# Side-chain swaps in a minibinder against a KTSC domain-containing protein

The target was a KTSC domain-containing protein from Pseudomonadota.

Target sequence: MATRFQDTFISREHRFSLGIDHRTDRYYLSTPVSGVNRAMEWEAYFTITEGQFQVFHANPACADAFTEDCRMGRNEHLLVHPS

Starting binder sequence: SLPLIQEALSIVDEVYGSGIEDPKELIREAKERVTKAIKRAAKEANGEERERLERIARAVSSSFDVFASVQSGASLEAIAQTMKAVIPIIFKNH

Backbone model:
């Protein structure tokens, strides 16, 4: 079975990856996030639309507001939970 | 689909040169004209290619809507270049 999360694009400058969640066939953006302890980060995955996927791929700076919302806990409804 | 991609890129250049100064209006005008060109090509295509081009037209529309919603502070030239970068990516993904 193929890997569930397949990165198709990585932006080190803007600190995110884009890819496909092969279990759901949905696009994702992943980025390091933290909880109460800001020194501990982990890669979290958020469902995005095809339009977001394509725009963020073509111009990574366009993802800055979205990734900030991810870090600030404002995109929890989009969070992909490993099962 | 290279000729249609070239036509779409040319449309973005025409809209960029049209005198529109509002960034969101520029993106929306380019969206309307590019999707119309793709839809016209879809009407002349057979079943499988027609369906593909219709998906591409919808993807252009949704991508440009997203781009307009996140646009802040970029020059009109940078905006045009982003739209021109998105178009071939959409065709490749469909």
């Amino acid at each position: 079975m193929a890997t569930r999360f397949q990165d198709t694009f990585i932006s080190r400058e803007h600190r995110f990856s884009l890819g496909i969640d092969h279990r759901t066939d949905r696009y994702y953006l992943s980025t390091p996030v933290s909880g109460v302890n800001r020194a501990m980060e982990w890669e979290a995955y958020f469902t995005i639309t095809e339009g977001q996927f394509q725009v963020f791929h073509a111009n990574p700076a366009c993802a800055d507001a979205f990734t900030e919302d991810c870090r600030m806990g404002r995109n929890e409804h989009l969070l992909v939970h490993p099962s | 689909s290279l000729p249609l991609i070239q036509e779409a890129l040319s449309i973005v250049d025409e809209v960029y040169g049209s005198g529109i100064e509002d960034p969101k209006e520029l993106i929306r005008e380019a969206k309307e004209r590019v999707t119309k060109a793709i839809k016209r090509a879809a009407k002349e295509a057979n079943g499988e290619e027609r369906e593909r081009l219709e998906r591409i037209a919808r993807a252009v529309s949704s991508s440009f809507d997203v781009f307009a919603s996140v646009q802040s502070g970029a020059s009109l030239e940078a905006i045009a270049q982003t739209m021109k970068a998105v178009i071939p990516i959409i065709f490749k993904n469909h």

Each effect reported here rests on a computed assessment of a predicted interface, so neither structures nor outcomes were measured.

## Round 1: T82L

T82, in helix 4 of the binder, lay against the target's loop residue N59 and formed a hydrogen bond with it. With leucine in its place, the binder was predicted to bind more weakly, and the starting design was retained. The variant could not be placed on the target with confidence. Leucine is larger than threonine and has no hydroxyl, so crowding or loss of the hydrogen bond may have been responsible.

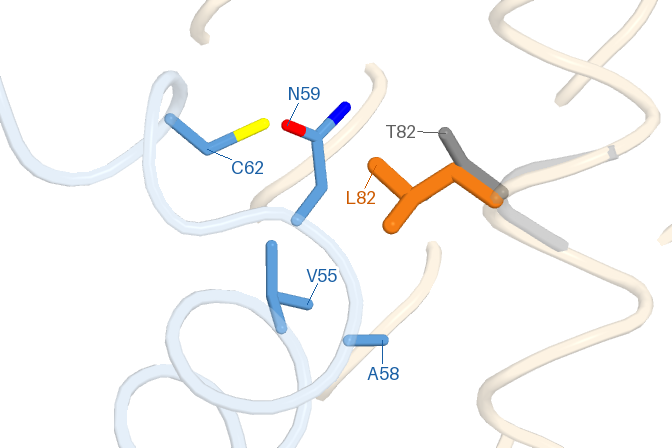
T82L laid onto the earlier design's pose, with the old side chain in gray, the new one in orange, and target residues V55, A58, N59 and C62 in blue. Only one of the repeated predictions is pictured each time, with dashes for its possible hydrogen bonds; only those that persist from model to model count as bonds in the text.

## Round 2: I90V

Farther along helix 4, the binder's I90 rested against the target's Q54. Shortening it to valine was computed to be favorable, and this variant became the best design so far. V90 still touched Q54, whose hydrogen bond partner on the binder changed from S63 to N93. Valine keeps the branched shape of isoleucine with one carbon fewer, which may have let the helix settle more comfortably against the target.

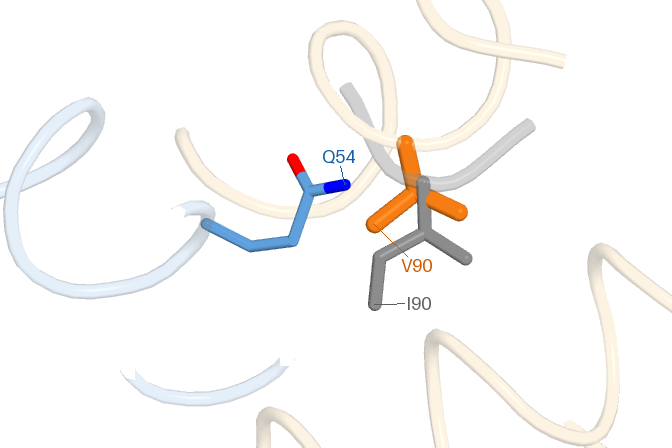
The I90V swap beside target residue Q54.

## Round 3: F67N

The ring of F67, in binder helix 3, packed against the target's V55 and C62. Computed binding went down when it was swapped for asparagine, so phenylalanine stayed. N67 made no lasting contact, and the binder adopted a different pose. A short polar amide was probably a poor substitute for a broad ring on this nonpolar patch.

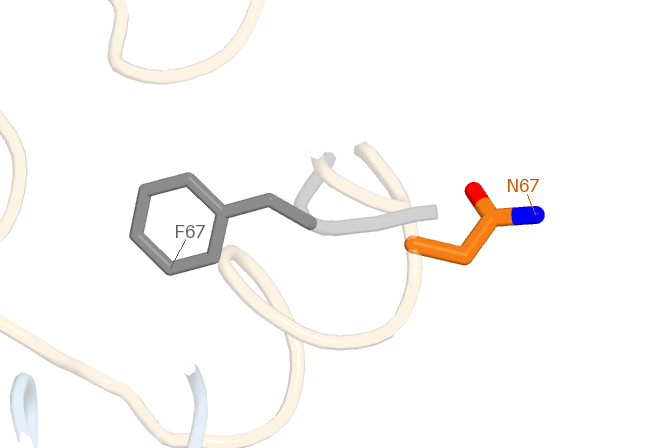
F67N, with the old binder laid onto the new pose and no target residue near enough to draw.

## Round 4: A85Y

A85, in binder helix 4, only grazed the target's A58. The tyrosine variant was predicted to bind far more weakly than the best design so far and was set aside. No reliable pose emerged for it. A light contact need not mean spare room, and the space beside this alanine was probably too small for an aromatic ring.

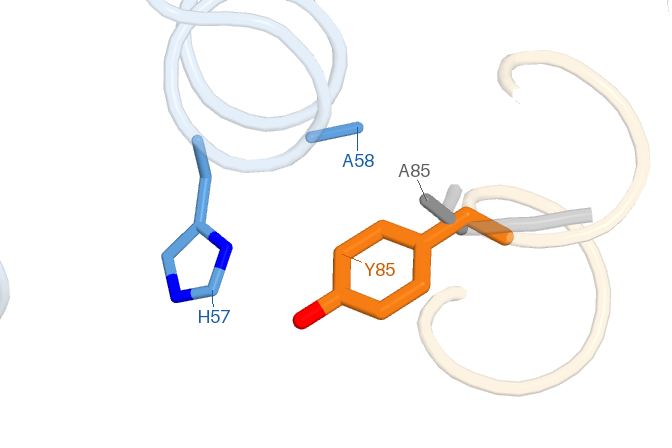
A85Y with target residues H57 and A58.

## Round 5: T82Q

This swap put glutamine in place of the binder's T82, which still hydrogen-bonded to the target's N59. Computed binding fell sharply, and threonine was kept. As with leucine, the position of the binder became uncertain. Glutamine can form hydrogen bonds, so the two results suggested that the site needed the short reach of threonine and that polarity alone was not enough.

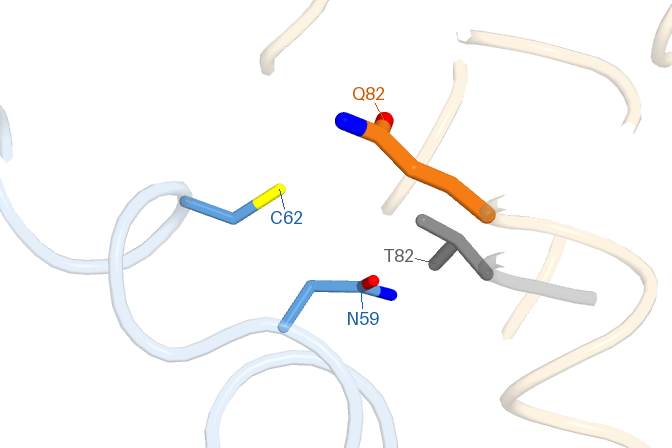
T82Q with target residues N59 and C62.

## Round 6: A59H

The binder's A59, in helix 3, made only glancing contact with the target's E50. Histidine here was computed to be unfavorable and was not carried forward. H59 nevertheless packed against E50 and hydrogen-bonded to it, while the bond to the target's Q54 passed from the binder's N93 back to S63. Fitting in the larger side chain may have cost more at neighboring positions than its own contacts returned.

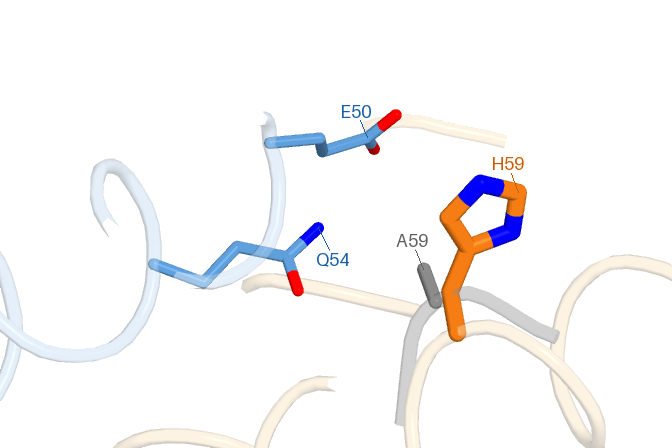
The A59H swap near target residues E50 and Q54.

## Round 7: S63V

S63, in binder helix 3, lightly brushed the target's E50, G51, Q54 and V55. Replacing it with valine lowered computed binding greatly, and the swap was dropped. The variant had no dependable placement on the target. Valine branches at the beta carbon, right beside the backbone, and that bulk probably did not fit where the two helices came so close.

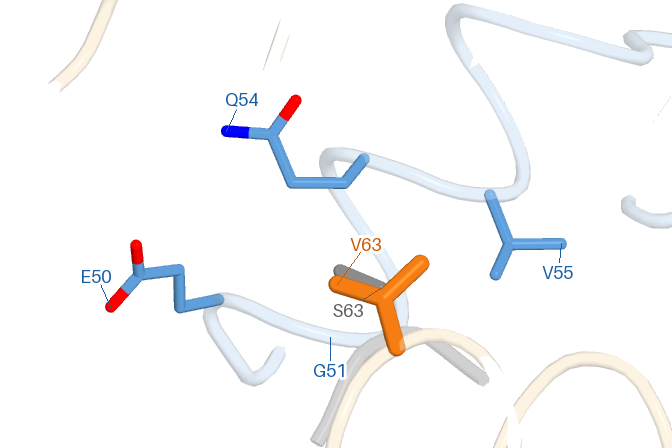
S63V among target residues E50, G51, Q54 and V55.

## Round 8: T35V

T35, in binder helix 2, had no persistent contact with the target. A swap to valine left predicted binding about the same and was not adopted. V35 did not engage the target either, which likely explains why trading a hydroxyl for a methyl group mattered so little.

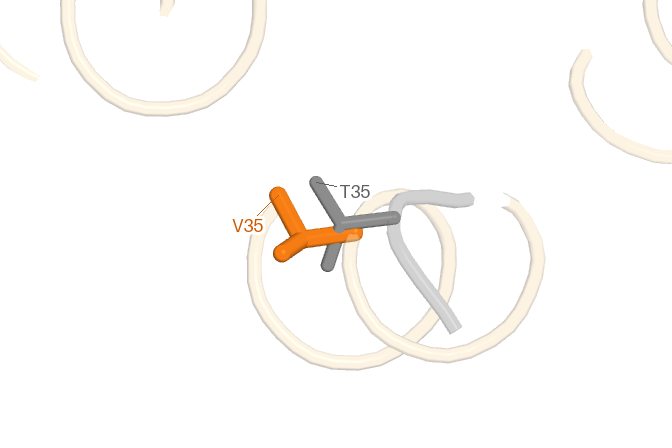
T35V, with no target residue close enough to be shown.

## Round 9: E14R

Arginine reversed the charge of E14, a residue in binder helix 1 with no regular partner on the target. The swap was computed to be roughly neutral, and the best design so far stood. R14 found no partner either, so the charge was presumably too far from the interface to have much influence.

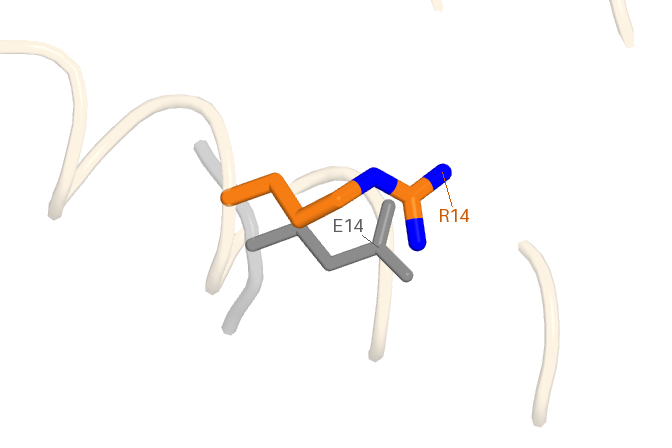
The E14R swap, with no target residue within drawing distance.

## Round 10: V86M

V86, in binder helix 4, sat against the target's A58. With methionine there, the binder was predicted to bind more weakly, so valine remained. M86 reached the target's V55 as well as A58. Nearby, the binder's S63 came to rest on the target's Q54, which lost its hydrogen bond to the binder's N93. The longer chain may have gained its extra contact by disturbing the fit around it.

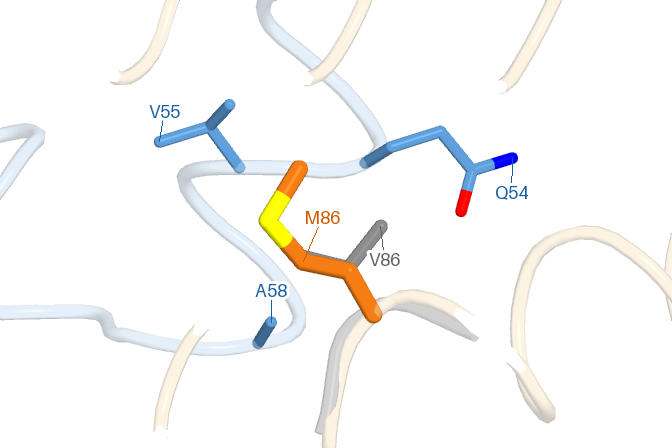
V86M with target residues Q54, V55 and A58.

## Round 11: S63T

Threonine added a methyl group to the binder's S63, which skimmed the target's E50, G51, Q54 and V55. The swap was computed to be strongly unfavorable and was discarded. T63 formed a hydrogen bond to Q54, but that target residue lost both its packing with the binder's V90 and its bond to N93. Threonine and valine share a beta branch, so bulk near the backbone was the likely problem for both, with or without a hydroxyl.

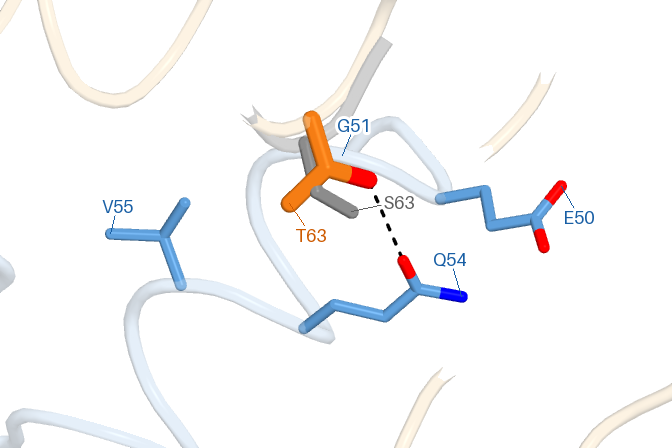
S63T among target residues E50, G51, Q54 and V55.

## Round 12: I89L

I89, in binder helix 4, leaned on the target's H57 and A58. Computed binding went up with its isomer leucine, making I90V + I89L the best design so far. L89 touched the same target residues, while the binder's V86 lost its packing on A58 and its N93 no longer bonded to the target's Q54. These contacts did not explain the gain. Leucine is generally better suited to a helix than isoleucine, but whether that mattered here was unclear.

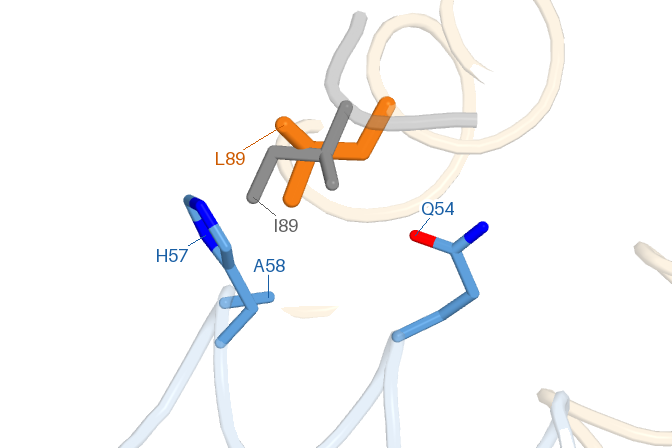
The I89L swap beside target residues Q54, H57 and A58.

## Round 13: V90L

The binder's V90, in contact with the target's Q54, was enlarged to leucine. This variant was predicted to bind much more weakly, and valine was retained. L90 still lay against Q54, so the contacts alone offered little explanation. Both isoleucine and leucine compared poorly with valine, however, which pointed to a site best filled by the smaller side chain.

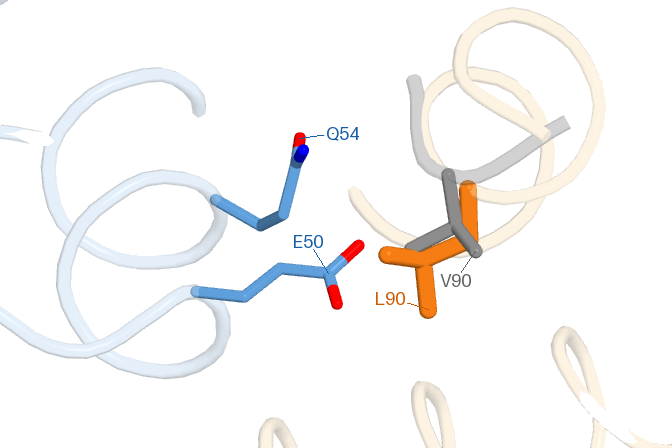
V90L with target residues E50 and Q54.

## Round 14: S62E

S62, in binder helix 3, just reached the target's G51. With glutamate there, the binder was predicted to bind more tightly, and I90V + I89L + S62E became the best design so far. E62 made the same faint contact with G51, leaving no obvious structural cause. Glutamate favors helices more than serine does and may have steadied this part of the binder.

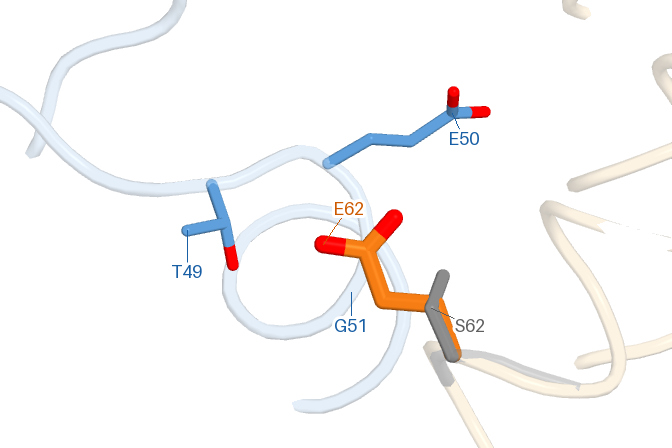
S62E near target residues T49, E50 and G51.

## Round 15: E62N

Asparagine then replaced the binder's new E62, which grazed the target's G51. Computed binding went down, so glutamate stayed. N62 had no consistent contact, and the binder's N93 lost the hydrogen bonds to the target's Y27 and E50 that it made in the best design so far. Asparagine, like serine, is a poorer helix former than glutamate, which fit an indirect effect through the helix, although charge may also have contributed.

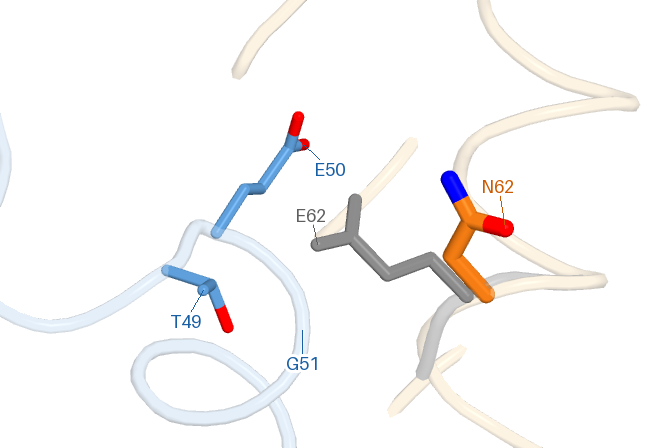
E62N near target residues T49, E50 and G51.

## Round 16: L89F

The binder's L89 packed against the target's H57 and A58. A swap to phenylalanine was computed to be highly unfavorable and was not kept. The ring touched the target's F53, Q54 and H57 but no longer A58. The binder's N93 lost its bonds to the target's Y27 and E50, and its H94 stopped packing on E50. The binder's E62 also came near the like charge of that target glutamate. The bulky ring probably shifted the binder enough to upset this polar end of the interface.

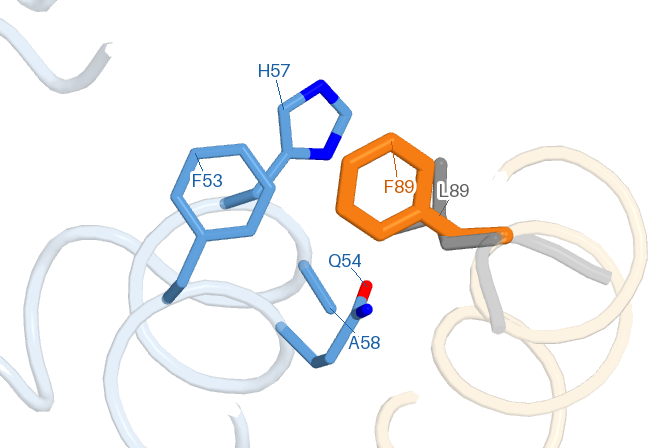
L89F with target residues F53, Q54, H57 and A58.

## Round 17: L89P

Proline was tried at the same binder position, where leucine lay on the target's H57 and A58. Predicted binding was essentially unchanged, and leucine was carried forward. P89 made only a slight contact with the target's Q54. The contacts did not account for this tolerance, especially as proline tends to disrupt helices, but it suggested that packing at this position was dispensable.

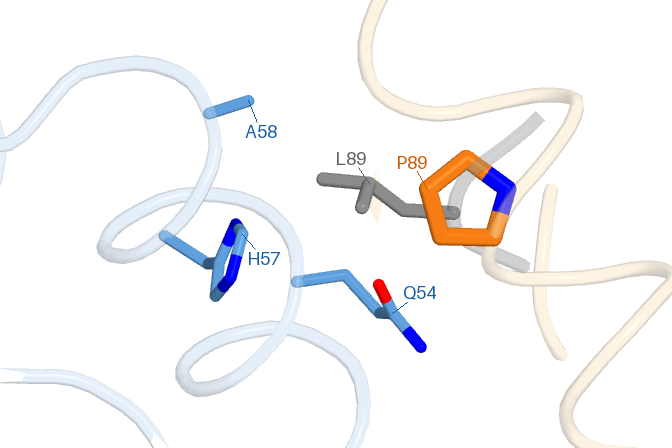
The L89P swap beside target residues Q54, H57 and A58.

## Round 18: F67M

Methionine replaced the binder's F67, which spanned the target's V55 and C62. The variant was predicted to bind more weakly and was set aside. M67 kept the contact with V55 but not with C62, and the binder's V86 also settled against V55. Both methionine and asparagine gave up C62, suggesting that the breadth of the ring mattered as well as its nonpolar character.

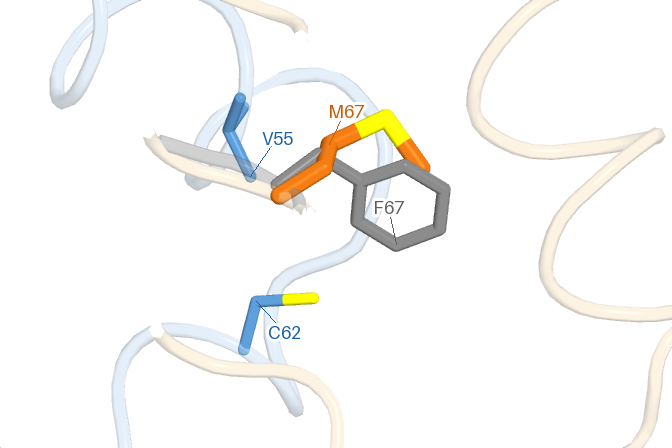
F67M with target residues V55 and C62.

## The final design: S62E + I89L + I90V

The best design overall carried S62E + I89L + I90V. It was predicted to bind far more tightly than the starting design, and its interface was modeled with confidence.

Final binder sequence: SLPLIQEALSIVDEVYGSGIEDPKELIREAKERVTKAIKRAAKEANGEERERLERIARAVSESFDVFASVQSGASLEAIAQTMKAVIPLVFKNH

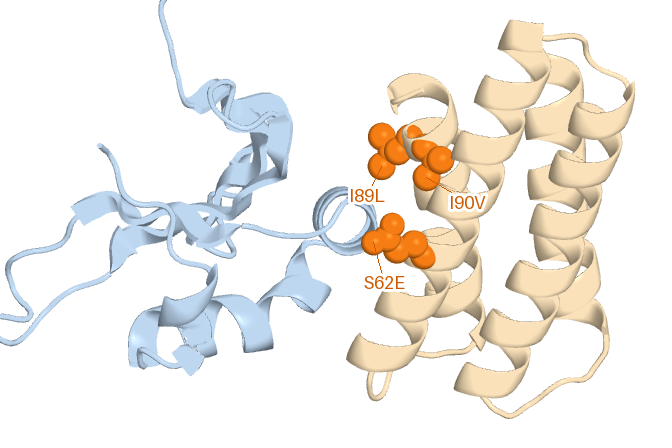
The whole final complex, with the target in pale blue, the binder in pale orange, and side chains that differ from the start as orange spheres.

## What the target wants from a binder

The predictions favored nonpolar side chains from binder helices 3 and 4 laid along the target's mostly helical stretch from E50 to C62. In helix 3, V66 covered the target's G51, Q52 and V55, F67 bridged its V55 and C62, and V70 also met C62. In helix 4, L89 lay on the target's H57 and A58, and V90 on its Q54. Hydrogen bonds flanked this patch, from the binder's T82 to the target's N59, from N93 to its Y27 and E50, and from H94 to its E50. The binder's V66, V70, N93 and H94 were never swapped, so their roles rested on modeled contacts alone.

Among the binder residues tried, the predictions preferred an aromatic ring at 67, a short hydrogen-bonding threonine at 82, compact valines at 86 and 90, and glutamate at 62. Leucine was favored over isoleucine at 89, although proline did about as well as leucine. The swaps away from the interface, at 14 and 35, made little difference.

The main thing to avoid was added bulk close to the target: a beta branch in place of serine at 63, rings in place of alanine at 59 and 85, or phenylalanine at 89. Even when a larger side chain gained contacts at these positions, computed binding went down.